Reading Substitutions in a Minibinder Against a Methyltransferase

The binder covers a largely hydrophobic surface of helices and loops, bordered by charged side chains, on methylated-DNA--[protein]-cysteine S-methyltransferase from Lactobacillus acetotolerans. It is a 69-residue minibinder with five strands.

Target sequence: MGKEGCAKLSLRTFYPDSALIWNPQVLVPYIQELKEYFAGTRKNFTLPIEINKVCSPFQQQVLEKVAQIPYGKTVSYGKITAAINNPGAIRAVAHAVALNPVLFFIPCHRVILNNGKVGKYRLGTKVKARLINLEKSYSHDNS

Starting binder: QNITEEFYLLDEDGERIDFKLETGELEKDGKKYSVLDIYVKYKDKVKAHRLVAKSNNPPSVVFEFYIEQ

The predicted pose of the binder on its target:
Amino acid sequence: MGKEGCAKLSLRTFYPDSALIWNPQVLVPYIQELKEYFAGTRKNFTLPIEINKVCSPFQQQVLEKVAQIPYGKTVSYGKITAAINNPGAIRAVAHAVALNPVLFFIPCHRVILNNGKVGKYRLGTKVKARLINLEKSYSHDNS
Amino acid sequence: QNITEEFYLLDEDGERIDFKLETGELEKDGKKYSVLDIYVKYKDKVKAHRLVAKSNNPPSVVFEFYIEQ
Repeated sequence: MGKEGCAKLSLRTFYPDSALIWNPQVLVPYIQELKEYFAGTRKNFTLPIEINKVCSPFQQQVLEKVAQIPYGKTVSYGKITAAINNPGAIRAVAHAVALNPVLFFIPCHRVILNNGKVGKYRLGTKVKARLINLEKSYSHDNS
Repeated sequence: QNITEEFYLLDEDGERIDFKLETGELEKDGKKYSVLDIYVKYKDKVKAHRLVAKSNNPPSVVFEFYIEQ
């Protein structure tokens, strides 16, 4: 059972079928925000996502810090670790970032290695680098 | 009902990173629910993330990671 398969099974275990709805109109704003993000006109996602039932409290703490990284900026794993006041936890932080269940909406692509290199990413290092560069190309902080 | 949106990025070598947004529905035990799949294709690998529509009040989604092989 791969990590992707486990996440899929866990989600169904934590959300009863009665909580899930047939209403495609709920998805329309999410489609629009993703389109805007990839077009470079949206810097922040504004719509709600729920991860609390599929993420441990530690992972939620890490991903909350990741979510605070501004568009067009990057932050090292070490700085994330310091921000959660757990300086011995860098391996656990890296693991929590790697298991981010919600790519793009929680911007784990903005977390880079302490030496400044891009690092690994679920969709591949090249995709991660292009997401970082996309954001830099539309950021006023490129000076 | 099915909305398909496609866009792409290019890597440093000009290889396409293709993105596709596709809506759909799932049925289980006589109940239907709405999903949006975010497909990413790069160098013959395809990965997907699935948003599942949850509650109208307030409207929200939950994510389900999903890989097609």

All structures and outcomes here come from computation, and none is measured. Each round substitutes one or more binder residues in the baseline, the best design so far.

Problem 1. What happens on changing glutamate 5 to tryptophan in the first strand?

Solution. The substitution is predicted to destabilize the complex greatly. Binder Glu5 packs against target Lys35 and forms a salt bridge with it, while the variant has no reliable pose. Losing the charge pair, adding a bulky ring, or both may be responsible.

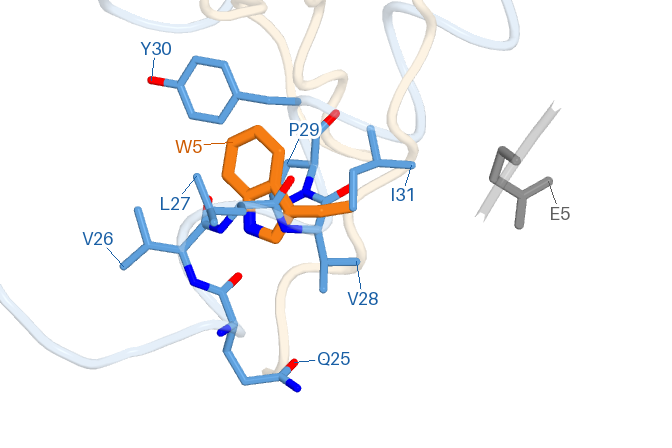
Glutamate 5 to tryptophan, overlaid on the earlier pose near target Val28 and Ile31, with the old side chain gray, the new one orange and target residues blue. Here and below, any dashes link polar atoms that lie close in one sampled model; the text counts only contacts that most of the models share.

Problem 2. How does serine 55 to proline, in a loop, fare?

Solution. It is predicted to be neutral, and Ser55 stays. The serine makes a backbone hydrogen bond with target Ala19, whereas proline holds no lasting contact. The pose shifts and binder Tyr33 leaves target Leu20, so these contacts appear dispensable.

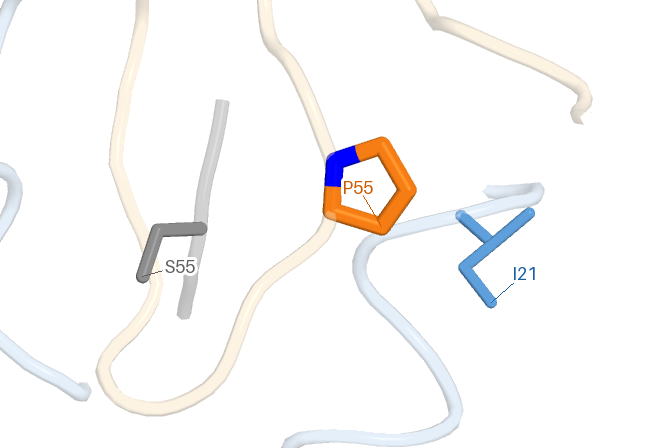
Serine 55 to proline near target Ile21, with the old binder overlaid on the new pose.

Problem 3. What follows from combining leucine 36 to phenylalanine, alanine 53 to methionine and glutamate 64 to methionine?

Solution. Predicted affinity is far lower. In the baseline, third-strand Leu36 rests on target Leu27 and Ile31, while the loop residues Ala53 and Glu64 meet target Leu27 and Leu11, respectively. The variant cannot be placed confidently. Two larger side chains may crowd Leu27, but no substitution is tested alone.

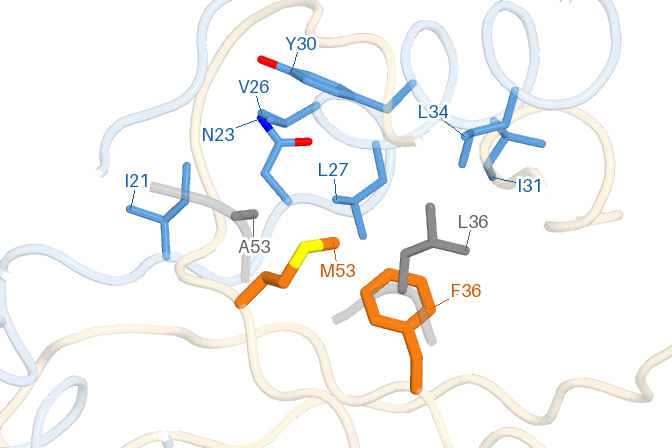
Leucine 36 to phenylalanine and alanine 53 to methionine, overlaid on the earlier pose near target Leu27 and Ile31.

Problem 4. What is the effect of isoleucine 17 to glutamate, leucine 36 to lysine and valine 52 to tryptophan?

Solution. The set is computed to be highly unfavorable, and no dependable pose emerges. Second-strand Ile17 normally lies against target Val127 and Arg130, Leu36 covers target Leu27 and Ile31, and fourth-strand Val52 has no steady partner. Putting charges into two hydrophobic contacts is a plausible cost, though the tryptophan may contribute.

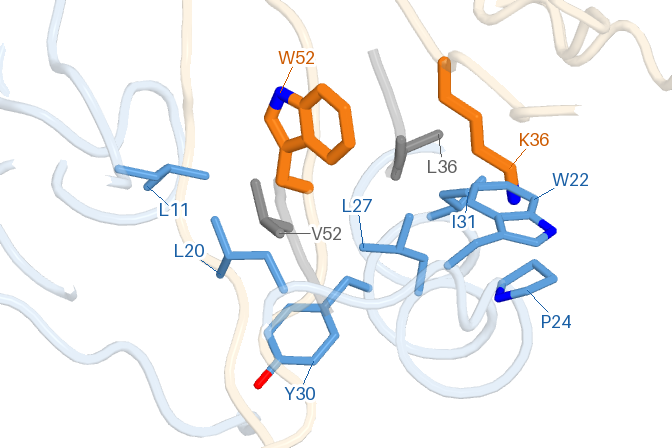
Leucine 36 to lysine and valine 52 to tryptophan, with target Leu20, Leu27 and Ile31.

Problem 5. What does valine 61 to methionine do in the fifth strand?

Solution. It is predicted to be strongly deleterious. Val61 packs against target Tyr30, and with methionine the binder's placement becomes uncertain. Both are hydrophobic, so valine's compact, branched shape, which suits a strand, may be what matters.

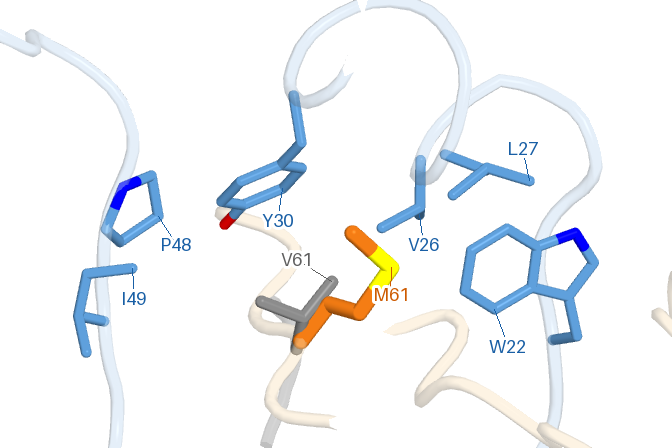
Valine 61 to methionine, with target Val26, Tyr30 and Ile49.

Problem 6. How do valine 40 to proline, lysine 47 to tyrosine and alanine 53 to leucine fare together?

Solution. Predicted affinity falls sharply. Pro40 keeps valine's contact with target Leu123, but Tyr47 only grazes that residue, where lysine packed against it. Leu53 exchanges target Leu27 for Ile21, Asn23 and Val26, adding a backbone hydrogen bond to Ile21. These contacts do not explain so large a fall. Proline, lacking a backbone NH, might disturb the third strand.

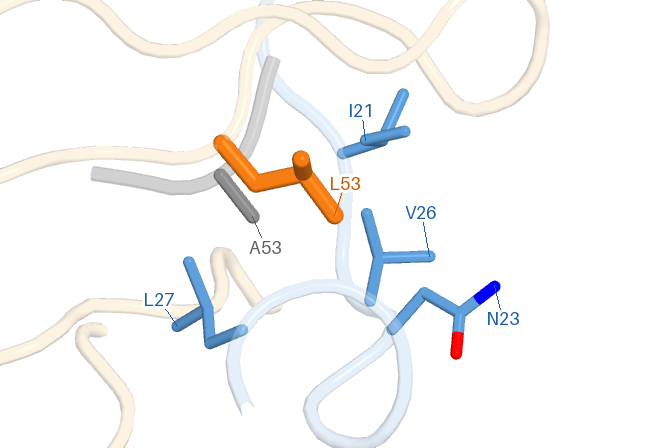
Alanine 53 to leucine, with target Ile21, Asn23, Val26 and Leu27.

Problem 7. What comes of isoleucine 38 to valine, alanine 53 to lysine and asparagine 56 to glycine?

Solution. Together they are predicted to destabilize the complex severely, leaving no trustworthy pose. Third-strand Ile38 normally meets target Phe104, Ala53 meets target Leu27, and loop residue Asn56 brushes target Ile21 and Val26. A shortened hydrophobic side chain, a charge beside Leu27 or a looser loop could each contribute.

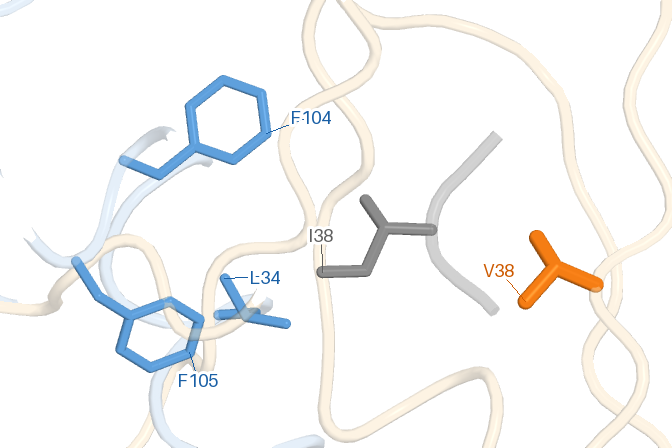
Isoleucine 38 to valine, overlaid on the earlier pose near target Leu34, Phe104 and Phe105.

Problem 8. What happens with tyrosine 42 to glutamate in the third strand?

Solution. This is computed to be very unfavorable. Tyr42 lies against target Lys126, so glutamate could in principle supply a salt bridge, yet the variant finds no convincing pose. The ring's packing, against the target or within the binder, probably matters more than an opposite charge.

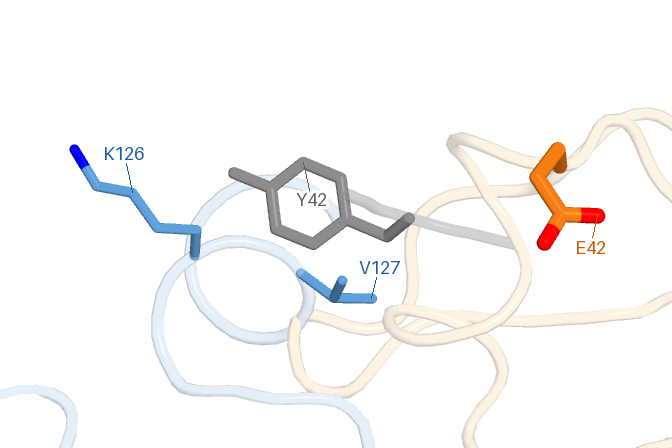
Tyrosine 42 to glutamate, overlaid on the earlier pose near target Lys126 and Val127.

Problem 9. How does threonine 23 to isoleucine fare in the second strand?

Solution. It is predicted to stabilize the complex, and the variant becomes the baseline. Threonine only skims target Ile31, while isoleucine packs against Pro24, Leu27, Val28 and Ile31. It keeps threonine's branching but replaces the hydroxyl with hydrocarbon, which likely suits this nonpolar helix face. Elsewhere, binder Leu36 gains target Tyr30 and binder His49 gains target Val102, while binder Phe65 leaves target Arg122.

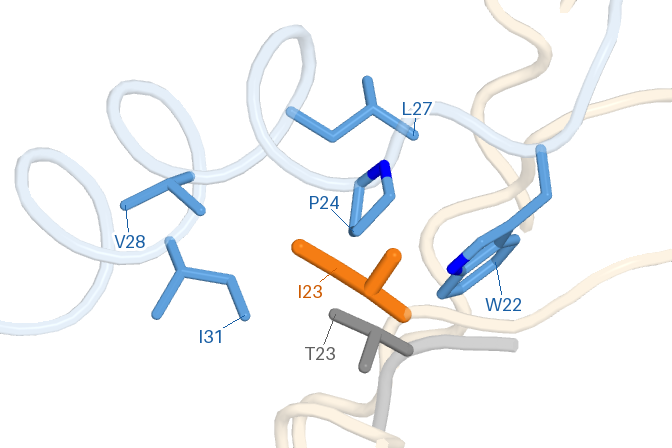
Threonine 23 to isoleucine, with target Pro24, Leu27, Val28 and Ile31.

Problem 10. What results from leucine 10 to tyrosine, valine 52 to isoleucine and phenylalanine 63 to leucine?

Solution. Predicted affinity is about the same, so the baseline stands. First-strand position 10 keeps its hydrogen bond to target Arg130, made through the binder's backbone. Position 52 goes from packing on target Tyr15 to grazing Leu20, and position 63 moves from target Thr13 and Tyr15 to Pro101 and Val102. Gains and losses may cancel.

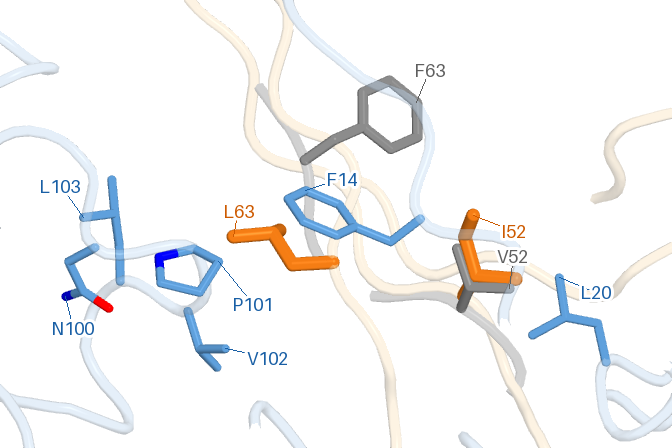
Valine 52 to isoleucine and phenylalanine 63 to leucine near target Leu20, Pro101 and Val102, with the old binder overlaid on the new pose.

Problem 11. What does proline 58 to arginine do in its loop?

Solution. Predicted affinity is lower. Pro58 has no consistent target contact here, whereas arginine reaches target Pro48. Binder Asn57 and Phe63 also gain contacts, while binder Glu25 loses target Trp22. The contacts give no clear explanation, though proline's rigidity may help shape the loop.

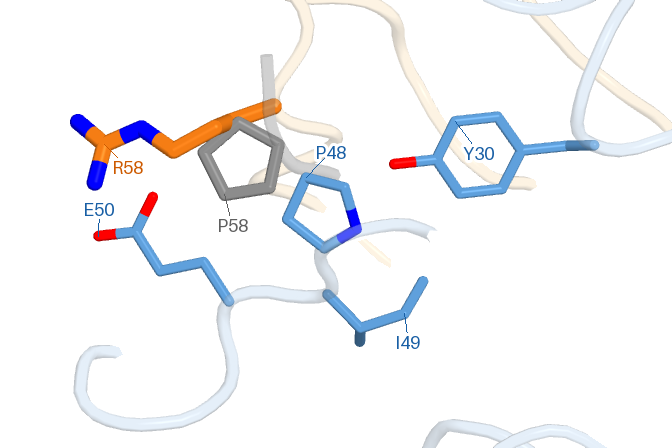
Proline 58 to arginine, with target Pro48, Ile49 and Glu50.

Problem 12. What is the outcome of isoleucine 3 to tyrosine, histidine 49 to glutamine and glutamate 64 to proline?

Solution. The combination is predicted to be beneficial, and all three enter the baseline. In the first strand, Ile3 makes only glancing contacts, but Tyr3 hydrogen bonds to target Gln25 and packs on Val28. Fourth-strand Gln49 preserves histidine's packing on target Val102 and Leu103 and its hydrogen bond to the Leu103 backbone. Pro64 retains target Leu9 but gives up a salt bridge with Arg122, and binder Tyr42 leaves target Lys126. Tyrosine's reach and proline's stiffness could both help, but neither is isolated.

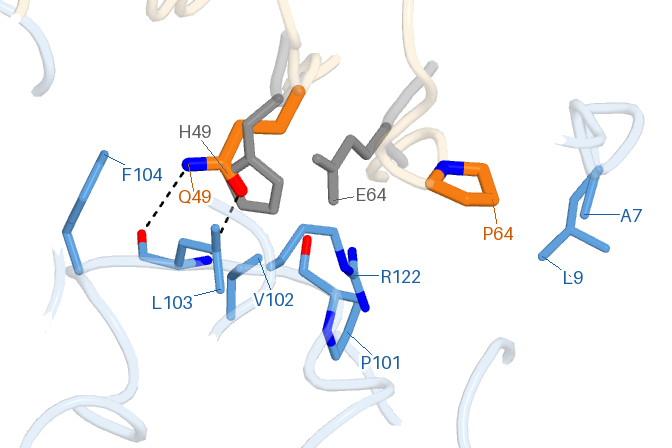
Histidine 49 to glutamine and glutamate 64 to proline, with target Leu9, Val102, Leu103 and Arg122.

Problem 13. What follows from isoleucine 23 to methionine, glutamine 49 to arginine and phenylalanine 63 to isoleucine?

Solution. The trio is predicted to be highly deleterious, with no credible pose. It alters Ile23 on the target helix around Leu27, Gln49 at target Val102 and Leu103, and Phe63, now against target Leu11. Methionine may fit the helix less snugly, or arginine may be repelled by target Arg122; the effects cannot be separated.

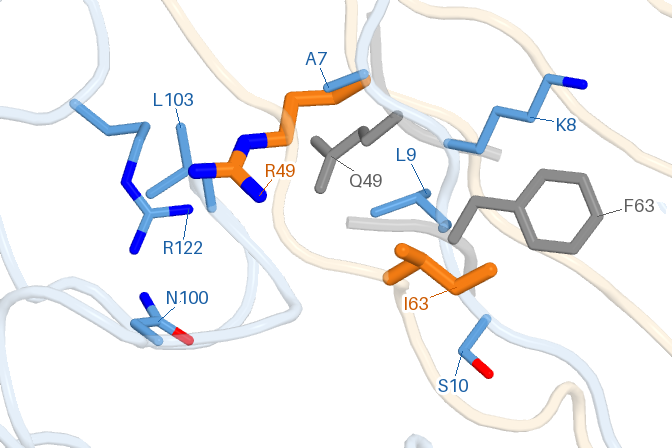
Glutamine 49 to arginine and phenylalanine 63 to isoleucine, with target Leu9, Leu103 and Arg122.

Problem 14. How does lysine 47 to isoleucine fare in the fourth strand?

Solution. It is predicted to be neutral, and Lys47 remains. Lysine packs on target Leu123 and hydrogen bonds to the backbone of Arg122. Isoleucine loses that bond but packs on both residues, apparently an even exchange.

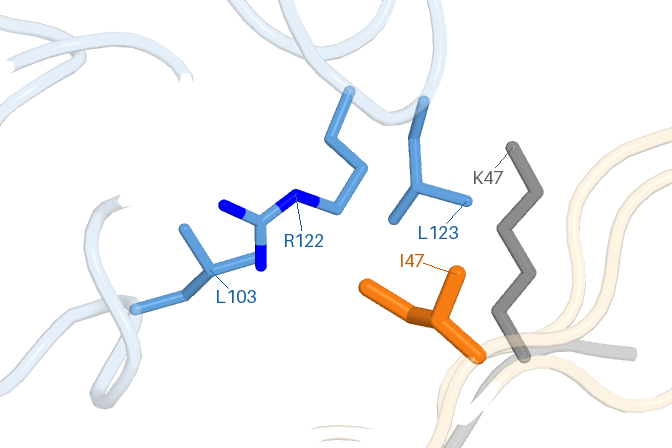
Lysine 47 to isoleucine, with target Leu103, Arg122 and Leu123.

Problem 15. What is the effect of leucine 21 to phenylalanine in the second strand?

Solution. Predicted affinity hardly moves, so leucine is kept. Both side chains contact target Ile31 and Leu34, and the ring also reaches Phe38. There seems to be room for a larger hydrophobic group, with no evident reward.

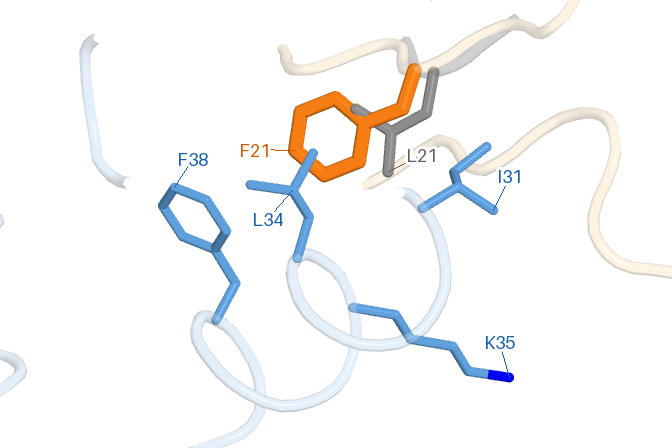
Leucine 21 to phenylalanine, with target Ile31, Leu34 and Phe38.

Problem 16. What about leucine 26 to phenylalanine in the same strand?

Solution. The substitution is computed to make little difference and is not retained. Neither side chain keeps a contact with the target, which probably explains the indifference.

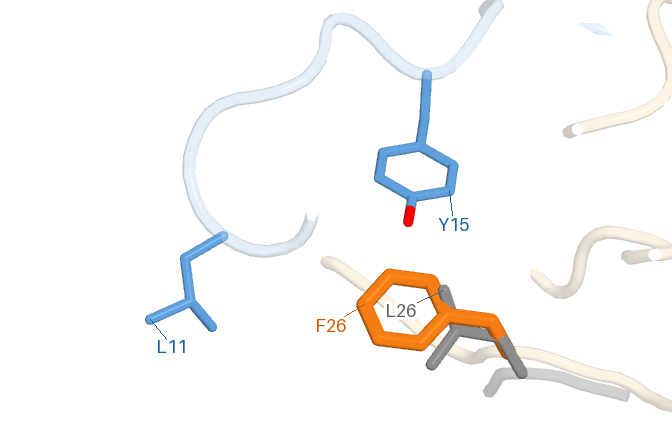
Leucine 26 to phenylalanine, with target Leu11 and Tyr15.

Problem 17. What comes of leucine 21 to tyrosine, glutamate 25 to glutamine and leucine 51 to methionine?

Solution. Predicted affinity is much lower, and the pose is unresolved. In the baseline, Leu21 covers target Ile31 and Leu34, Glu25 just brushes target Trp22, and fourth-strand Leu51 meets target Tyr30 and Phe105. Since phenylalanine is tolerated at 21, a ring alone is an unlikely cause. A buried hydroxyl or altered packing at 51 is plausible but unproven.

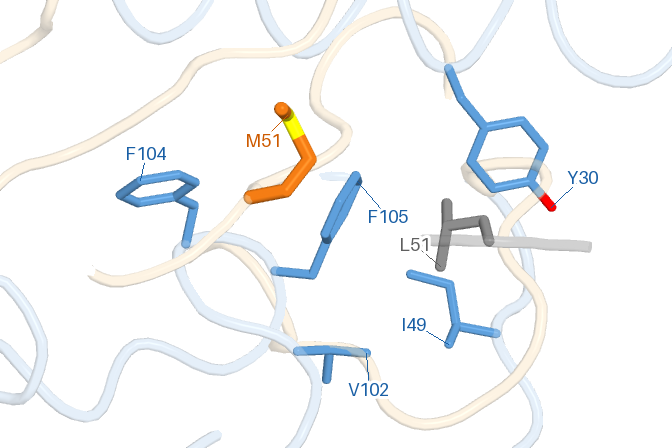
Leucine 51 to methionine, overlaid on the earlier pose near target Tyr30 and Phe105.

Problem 18. What results from serine 34 to proline, proline 58 to lysine and phenylalanine 65 to glutamate?

Solution. The set is predicted to be neutral, and the baseline is unchanged. Third-strand Pro34 keeps serine's packing on target Trp22, Asn23 and Pro24 but loses its hydrogen bonds to the Ile21 and Asn23 backbones. Pro58 here packs on target Pro48 and Ile49, whereas lysine merely grazes Glu50. Glu65 gives up phenylalanine's contacts with target Leu103 and Arg122. The pose shifts and binder Tyr42 regains target Lys126, but the contacts do not explain why the losses cost so little.

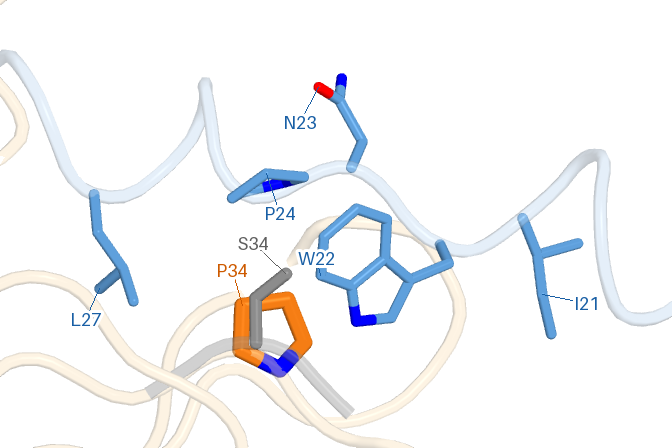
Serine 34 to proline, with target Ile21, Trp22, Asn23 and Pro24.

The best design comes from round 12 and carries Tyr3, Ile23, Gln49 and Pro64. Its modelled interface is confident, and its predicted affinity is far higher than the starting binder's.

Final binder: QNYTEEFYLLDEDGERIDFKLEIGELEKDGKKYSVLDIYVKYKDKVKAQRLVAKSNNPPSVVFPFYIEQ

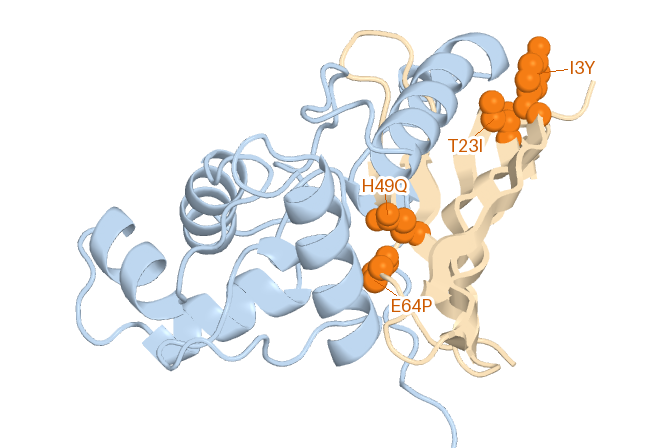
The final complex, with the target pale blue, the binder pale orange and side chains that differ from the start as orange spheres.

The predictions favor hydrophobic coverage of the target surface from Pro24 to Phe38. Binder Ile23 is the clearest single gain, alongside Leu36 on the same face and leucine or phenylalanine at 21. Binder Ile17, Val40 and Leu51 extend the nonpolar contact to target Val127, Leu123 and Phe105. Around this core, the favored design has glutamate at 5 for target Lys35, tyrosine at 42 and compact valine at 61. Tyr3, Gln49 and Pro64 are favored as a group.

The predictions disfavor tryptophan at binder position 5, glutamate at 42, methionine at 61 and, less strongly, arginine at 58. Every variant that replaces Leu36 or enlarges Ala53 also fares far worse, though always with other substitutions present, so keeping both is the cautious choice. Extra contacts alone do not reliably raise predicted affinity.